# A nanobody against the helical face of a PIN domain

One glutamate on the target, a PIN domain-containing protein from Enterobacterales, forms hydrogen bonds with four residues of the starting nanobody's CDR2 loop. Beside it lies a largely hydrophobic patch, with a second glutamate at its edge. Every structure and outcome here comes from computation, and none is a laboratory measurement.

Target sequence: MELLLDTNILLFMAYEPEKLKTDVVDLLEDTDKTLCFSSASIWEVVIKSNLNKPNFSIDPKEFRDGLFEAGLIEIPIKSEHTLVICGLPEKLHKDPFDRLIVAQAKHNNIPLITSDIKLIDYVSDYITVISNR

Starting nanobody: EVQLVESGGGVVQPGGSLRLSCAASGFSLRLLAMYWYRQAAGIERELIAAIRLLGKTEYVDSVKGRFTISRDNSENTMYLQMNSLRAEDTGLYYCARIKNGAPQRVSPEGLIWGQGTLVTVSS

Co-folded model of the target and the binder:
Amino acid sequence: MELLLDTNILLFMAYEPEKLKTDVVDLLEDTDKTLCFSSASIWEVVIKSNLNKPNFSIDPKEFRDGLFEAGLIEIPIKSEHTLVICGLPEKLHKDPFDRLIVAQAKHNNIPLITSDIKLIDYVSDYITVISNR
Amino acid sequence: EVQLVESGGGVVQPGGSLRLSCAASGFSLRLLAMYWYRQAAGIERELIAAIRLLGKTEYVDSVKGRFTISRDNSENTMYLQMNSLRAEDTGLYYCARIKNGAPQRVSPEGLIWGQGTLVTVSS
Repeated sequence: MELLLDTNILLFMAYEPEKLKTDVVDLLEDTDKTLCFSSASIWEVVIKSNLNKPNFSIDPKEFRDGLFEAGLIEIPIKSEHTLVICGLPEKLHKDPFDRLIVAQAKHNNIPLITSDIKLIDYVSDYITVISNR
Repeated sequence: EVQLVESGGGVVQPGGSLRLSCAASGFSLRLLAMYWYRQAAGIERELIAAIRLLGKTEYVDSVKGRFTISRDNSENTMYLQMNSLRAEDTGLYYCARIKNGAPQRVSPEGLIWGQGTLVTVSS
């Protein structure tokens, strides 16, 4: 069973695991689950790393390499994924990274794990959402 | 270059304690399933403790309650705290990590090994 993790869940898993709920931790540690991330999440991390935040720095290459070493599978961005964005719920007024990740979850028919309350609320009738709230 | 270096082995009396360290270099321990194995003379290496990617720990029955696996991501080091040591705990202790892309289920072919550190429990 495949699970798609949004960017914040990936960052929690790698750097702040105490922010993951127990049932989400159990899912992420289940060896029968295949954990996936979007190439969009790497792009988002690259953008955040360039914002010169004091006392906080994530090397995007090390972050991505660590995900591969942990056995996560990358879902590359394809034009068929971007076309799915046209059909997203109108209520979803999120940044382009979240919209693309939701579109990829829909296209591949895989559950999305997220902490974003508005995203959970807006897309739960559109895709399967696993809440880290 | 991926390297695992065990340390902390030695000679100890029954009932004693030792803390083994596994220093990792060339990669981050963050997110990796890590393992301790031991090998007594004339026996195949046996898995004794595991720490999974988010910190869930597993132990074989013979060490439960006596051994504690942990890791410190800031020091890039895994530990095995061994208490209430017994003569049958004598052996070479190896740390191991999962190979890139290997299944998270443990098999010897899916692991990268350290060199081992010797623990001797003798009266």

Numbering runs sequentially along each chain and follows no antibody scheme. The first glutamate is target Glu29, and the second, Glu69, pairs with binder Arg97. Binder Leu31 and Leu54 cover the patch around target Met13.

## CDR1 and the hydrophobic patch

Round 1 tries Phe27His/Leu32Val, and predicted affinity is about level with the start, which is kept. Binder Phe27 only grazes target Glu69, while Leu32 rests against it. The variant cannot be placed reliably, so contacts do not explain why the pair is tolerated.

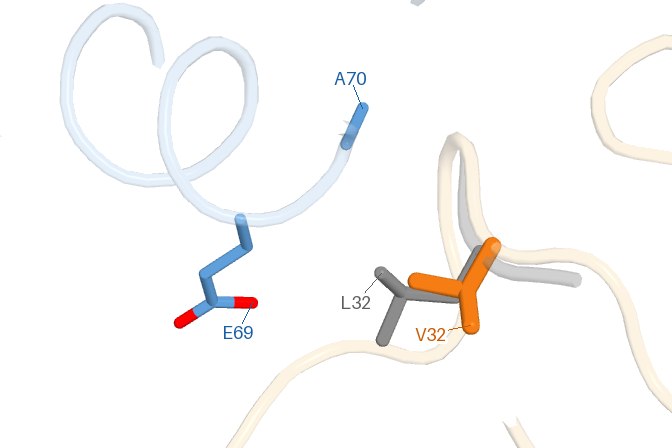
Leu32Val, with the old side chain in gray, the new one in orange, and target Glu69 and Ala70 in blue. The close-ups each come from a single predicted structure, whose polar contacts are dashed; the text follows the consensus of the predictions, so the two can differ.

In round 2, the consequence of Leu31Arg/Gly55Asn is weaker predicted binding. Binder Leu31 lies against target Met13, Ala14 and Ala70, and the Gly55 backbone hydrogen-bonds to target Glu29. The new pose is uncertain, but a charge on the nonpolar patch or a side chain crowding the loop could each be responsible.

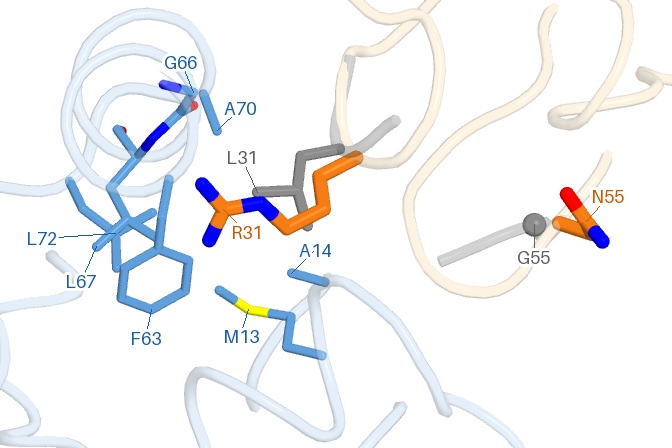
Leu31Arg/Gly55Asn laid onto the earlier pose, near target Met13, Ala14, Leu67 and Ala70.

Judged against the start, round 3's Arg30Ile/Arg52Ser has a looser modelled hold. The two arginines hydrogen-bond to the target backbone, Arg30 at Ala14 and Arg52 at Glu29. No dependable pose emerges, though isoleucine has no side-chain donor and serine probably lacks the reach.

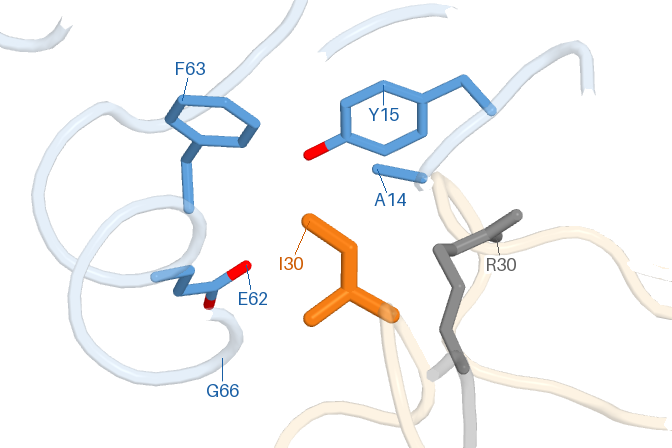
Arg30Ile beside target Ala14 and Tyr15.

## CDR2 and the helix bearing target Glu29

Round 4 evaluates Leu54Glu, predicted to be a looser binder than the start. Binder Leu54 nestles among target Met13, Leu20, Val25, Leu28 and Glu29. The variant's placement is unresolved, but a carboxylate would presumably be costly to bury there, especially beside another acid.

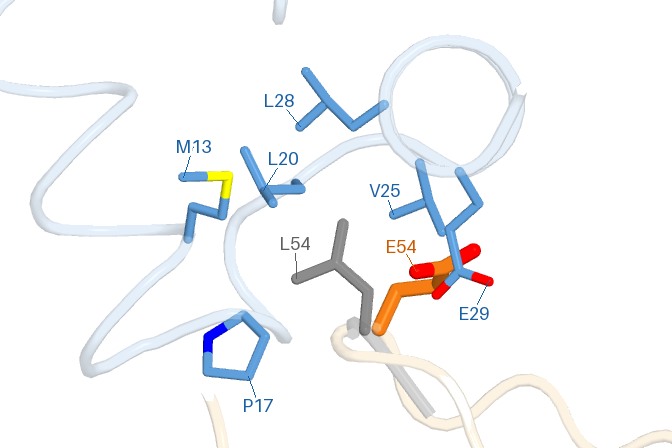
Leu54Glu laid onto the earlier pose, among target Met13, Leu20, Val25, Leu28 and Glu29.

With Leu53Arg/Lys56Tyr in round 5, computed binding moves sharply upward, and this becomes the best design so far. Where binder Leu53 only brushes the target, Arg53 hydrogen-bonds to the backbone of target Ala70 and, through its own backbone, to Glu29. Tyr56 keeps the lysine's contacts with target Glu29, lies along Val25 and Asp26, and hydrogen-bonds to Asp26. These additions appear to outweigh the lost contact between binder Leu32 and target Glu69, although the round cannot divide the credit between the substitutions.

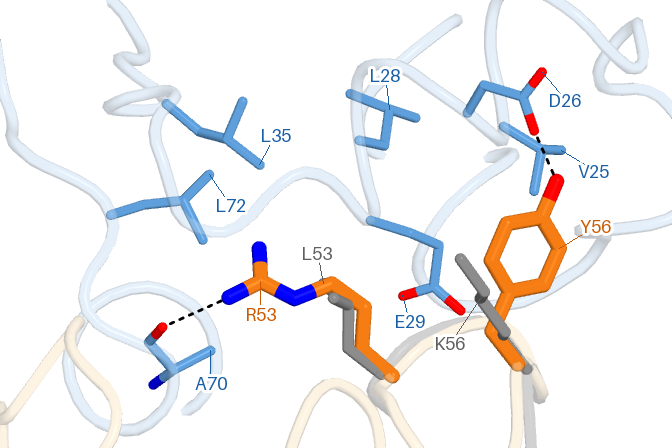
Leu53Arg/Lys56Tyr with target Val25, Asp26, Glu29 and Ala70.

The Leu54Ile form in round 6 is predicted to grip more tightly, and it is carried forward. Isoleucine gives up target Leu20 but retains Met13, Val25, Leu28 and Glu29. Elsewhere, binder Leu32 regains target Glu69 and binder Arg53 meets target Leu35, while binder Leu31 loses a contact with target Leu67. Branching closer to the backbone may seat the loop better, since the new contacts arise away from the substitution itself.

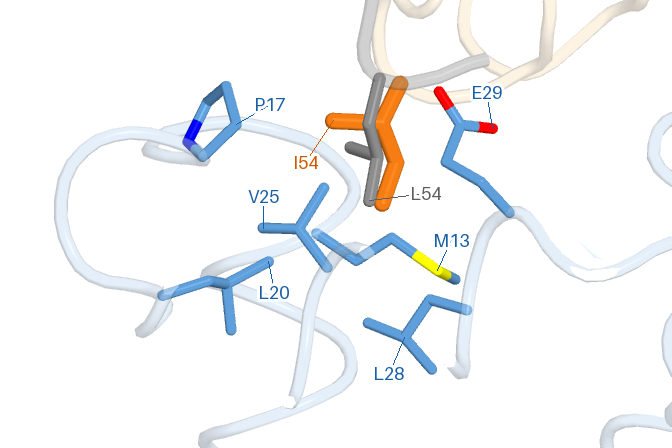
Leu54Ile among target Met13, Leu20, Val25, Leu28 and Glu29.

Round 7 tries Tyr56Phe/Asn100Leu, and predicted affinity falls steeply from the best design so far. Phenylalanine lacks the hydroxyl that can bond to target Asp26, and leucine replaces a polar residue at the fringe of target Glu69. With two changes and no trustworthy pose, neither can be singled out.

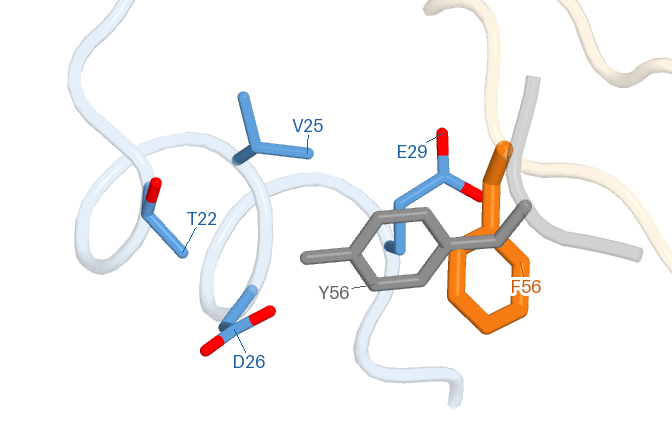
Tyr56Phe near target Val25, Asp26 and Glu29.

In round 8, Tyr56Leu alone weakens modelled binding. Leucine keeps the contacts with target Glu29 but reaches neither Val25 nor Asp26, and binder Ile54 also slips off Val25. This suggests that the tyrosine both binds the helix and steadies the nearby isoleucine.

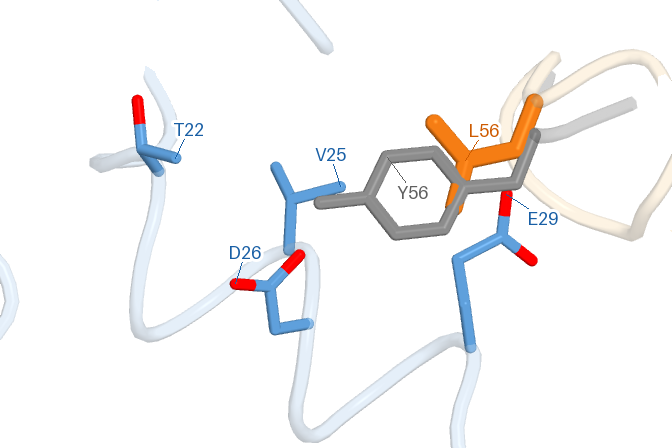
Tyr56Leu near target Val25, Asp26 and Glu29.

After Arg52His in round 9, computed binding moves far downward. The shorter histidine loses the hydrogen bond to the target Glu29 backbone and hardly reaches that residue. Binder Tyr56 also parts from target Val25 and Asp26, and binder Leu32 from target Ala70, so Arg52 seems to help position both loops.

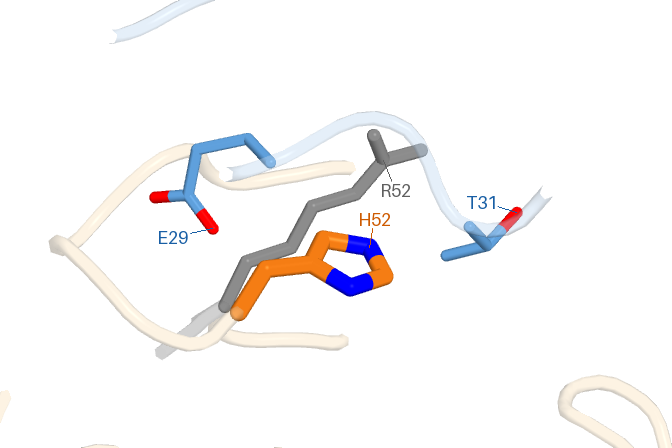
Arg52His beside target Glu29 and Thr31.

## The rim around target Glu69

The Leu32Phe form in round 10 is expected to grip much less tightly. Binder Leu32 fits against target Glu69 and Ala70. A rigid aromatic ring may be too large for that space, which would agree with the tolerance of valine in round 1, but there is no firm pose to confirm it.

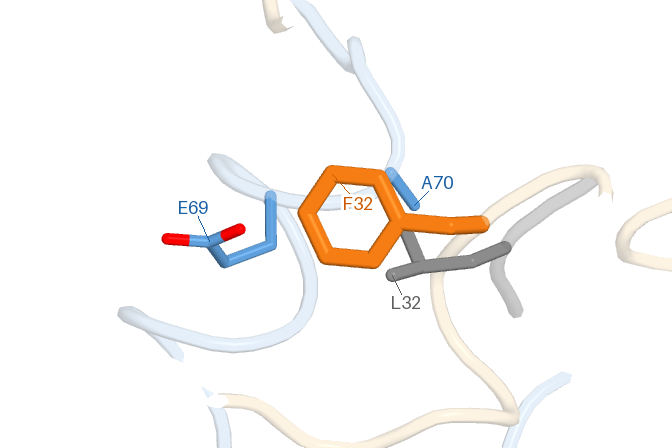
Leu32Phe laid onto the earlier pose, against target Glu69 and Ala70.

Round 11 tries Asn100Arg, and predicted affinity rises, making this the best design so far. The asparagine only skims target Glu69, whereas arginine lies against it and forms a salt bridge. Added length and positive charge plausibly give this acid a second partner alongside binder Arg97.

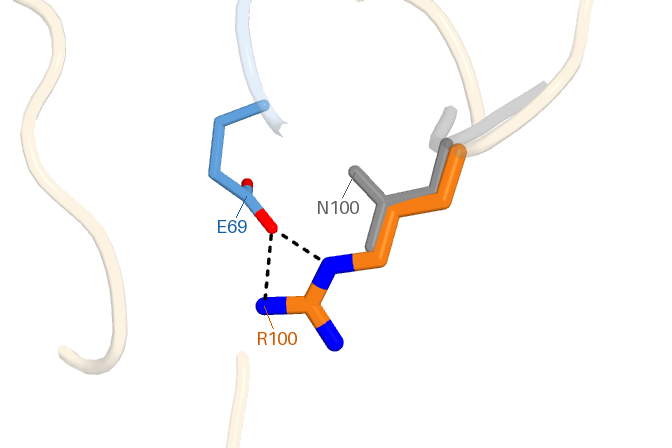
Asn100Arg beside target Glu69.

The consequence of Arg97Gln in round 12 is greatly weakened predicted binding. The neutral glutamine loses the salt bridge to target Glu69 and finds no lasting contact in its place. Binder Arg100 apparently cannot stand in for Arg97.

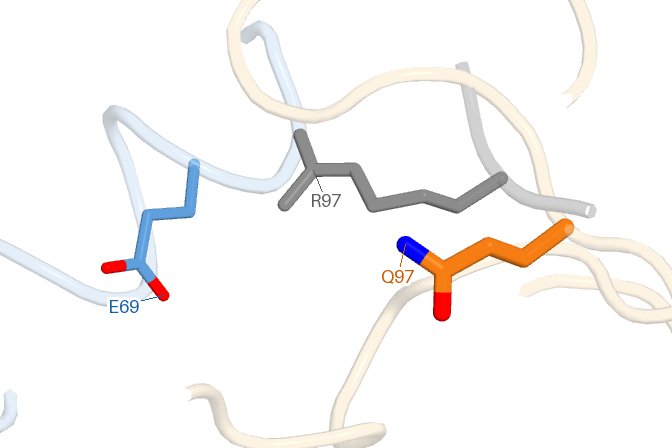
Arg97Gln beside target Glu69.

## CDR1 around target Ala14

Against the best design so far, round 13's Leu31Lys has a far looser modelled hold. It puts a charge where leucine covers target Met13, Ala14 and Ala70. Although the resulting pose is uncertain, this result and round 2 both suggest that the position needs a nonpolar side chain, even on a target with nearby acids.

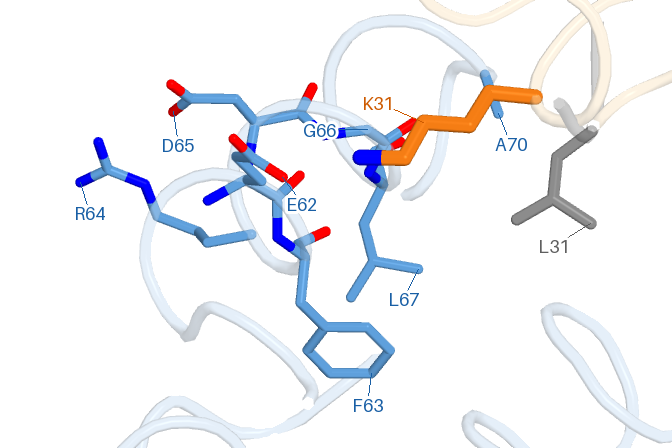
Leu31Lys laid onto the earlier pose, near target Phe63, Gly66, Leu67 and Ala70.

Round 14 evaluates Arg30Asn, predicted to bind about as tightly as the best design so far, which keeps its arginine. Asparagine preserves the hydrogen bond to the target Ala14 backbone while giving up the packing against Ala14 and Tyr15. That packing therefore seems to contribute little.

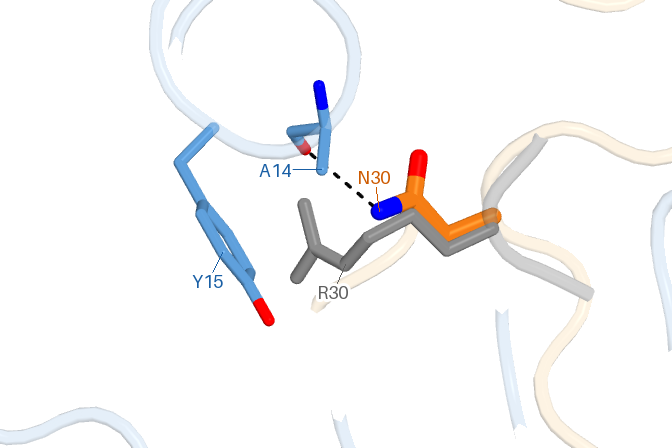
Arg30Asn beside target Ala14 and Tyr15.

## The CDR2 tip and the CDR3 flank

With Ile54His in round 15, computed binding drops sharply. Isoleucine contacts target Met13, Val25, Leu28 and Glu29, while the histidine variant has no reliable placement. As with glutamate in round 4, a polar group probably suits this mostly nonpolar hollow poorly.

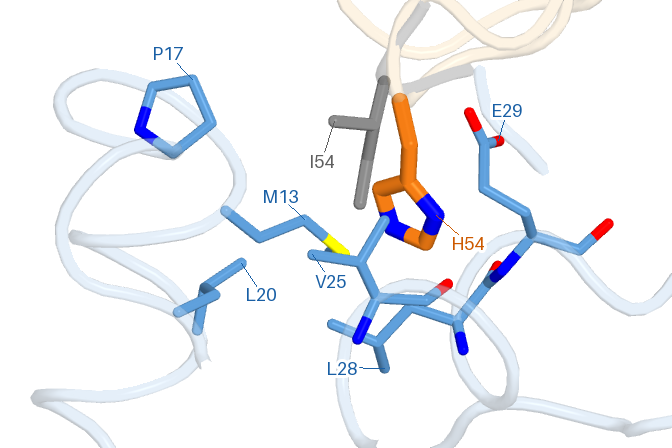
Ile54His laid onto the earlier pose, among target Met13, Val25, Leu28 and Glu29.

The Arg53Trp form in round 16 is predicted to grip far less tightly. Binder Arg53 by now hydrogen-bonds to the backbone of target Leu28 and Ala70 and leans on Leu35. Tryptophan's pose is unsettled, but a bulky ring with one donor is unlikely to bridge both carbonyls.

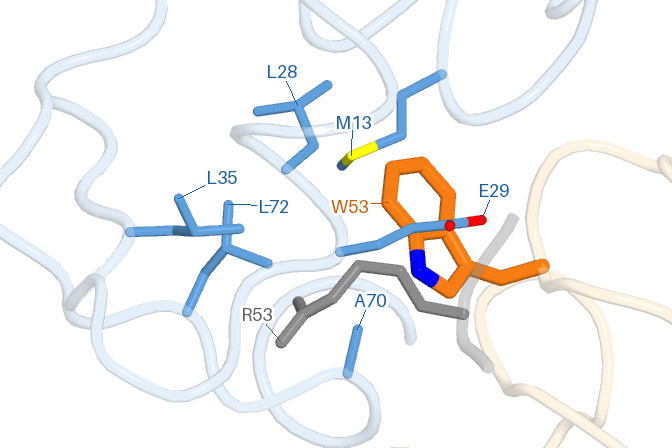
Arg53Trp with target Leu28, Glu29, Leu35 and Ala70.

Round 17 tries Ile54Leu/Gln104Tyr, and predicted affinity goes down. Leucine touches the same target residues as isoleucine. Tyrosine settles against target Asp30 and Thr31, where glutamine only grazes Thr31, Ala70 and Gly71. These contacts do not explain the decline. Round 6 makes the return to leucine a plausible cause, but the tyrosine is never tested alone.

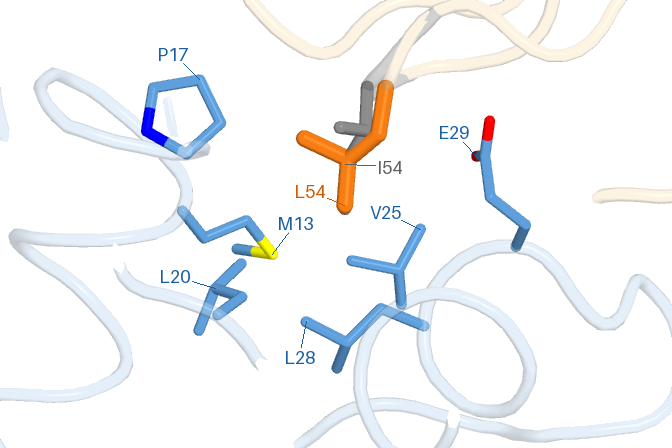
Ile54Leu among target Met13, Val25, Leu28 and Glu29.

In round 18, Arg53Ile/Arg100Tyr greatly weakens modelled binding. Isoleucine cannot make Arg53's side-chain bonds to the backbone of target Leu28 and Ala70, and tyrosine cannot form Arg100's salt bridge with target Glu69. Both losses may matter, though no convincing pose shows how the variant sits.

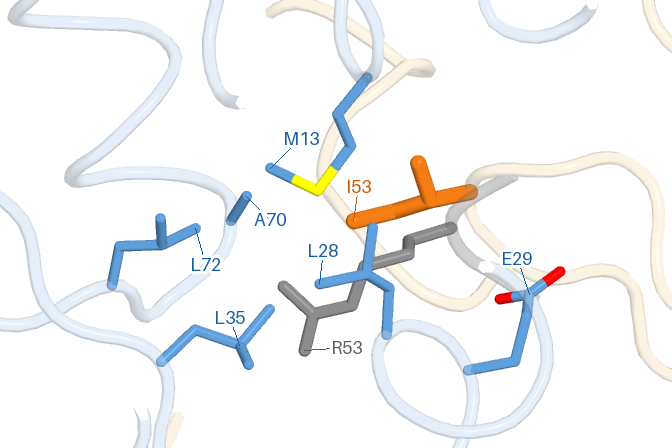
Arg53Ile laid onto the earlier pose, with target Leu28, Glu29, Leu35 and Ala70.

## The whole interface

The best design overall is that of round 11, which carries Leu53Arg/Leu54Ile/Lys56Tyr/Asn100Arg and is predicted to bind far better than the start. Its interface is modelled with moderate confidence and also includes a salt bridge from binder Arg105 to target Asp32.

Final nanobody: EVQLVESGGGVVQPGGSLRLSCAASGFSLRLLAMYWYRQAAGIERELIAAIRRIGYTEYVDSVKGRFTISRDNSENTMYLQMNSLRAEDTGLYYCARIKRGAPQRVSPEGLIWGQGTLVTVSS

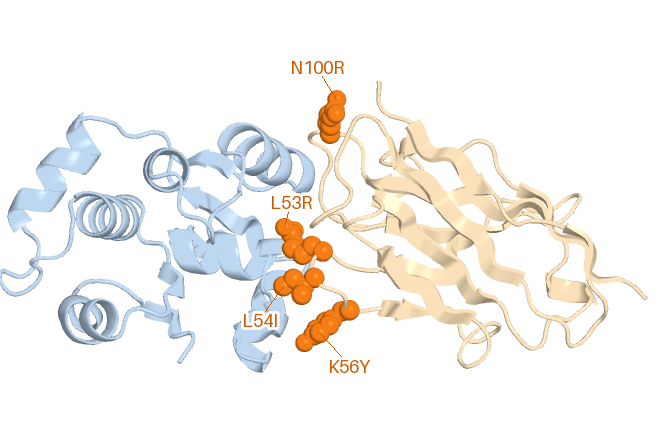
The final complex, with the target in pale blue, the binder in pale orange, and side chains that differ from the start as orange spheres.

The predictions favor a binder whose CDR2 backbone, from positions 53 to 56, hydrogen-bonds to target Glu29. Around that anchor they prefer arginines at 52 and 53 to reach the target backbone, an aliphatic residue at 54, with isoleucine ahead of leucine, and tyrosine at 56 to engage target Val25 and Asp26. In CDR1 they favor leucine at 31 and a modest aliphatic side chain at 32, while position 30 accepts either arginine or asparagine as a hydrogen-bond donor. In CDR3 they favor arginines at both 97 and 100, facing target Glu69.

They argue against charged or polar groups on the hydrophobic patch at binder positions 31 and 54, bulky rings at 32 and 53, and shorter or neutral replacements for the arginines at 52, 53 and 97.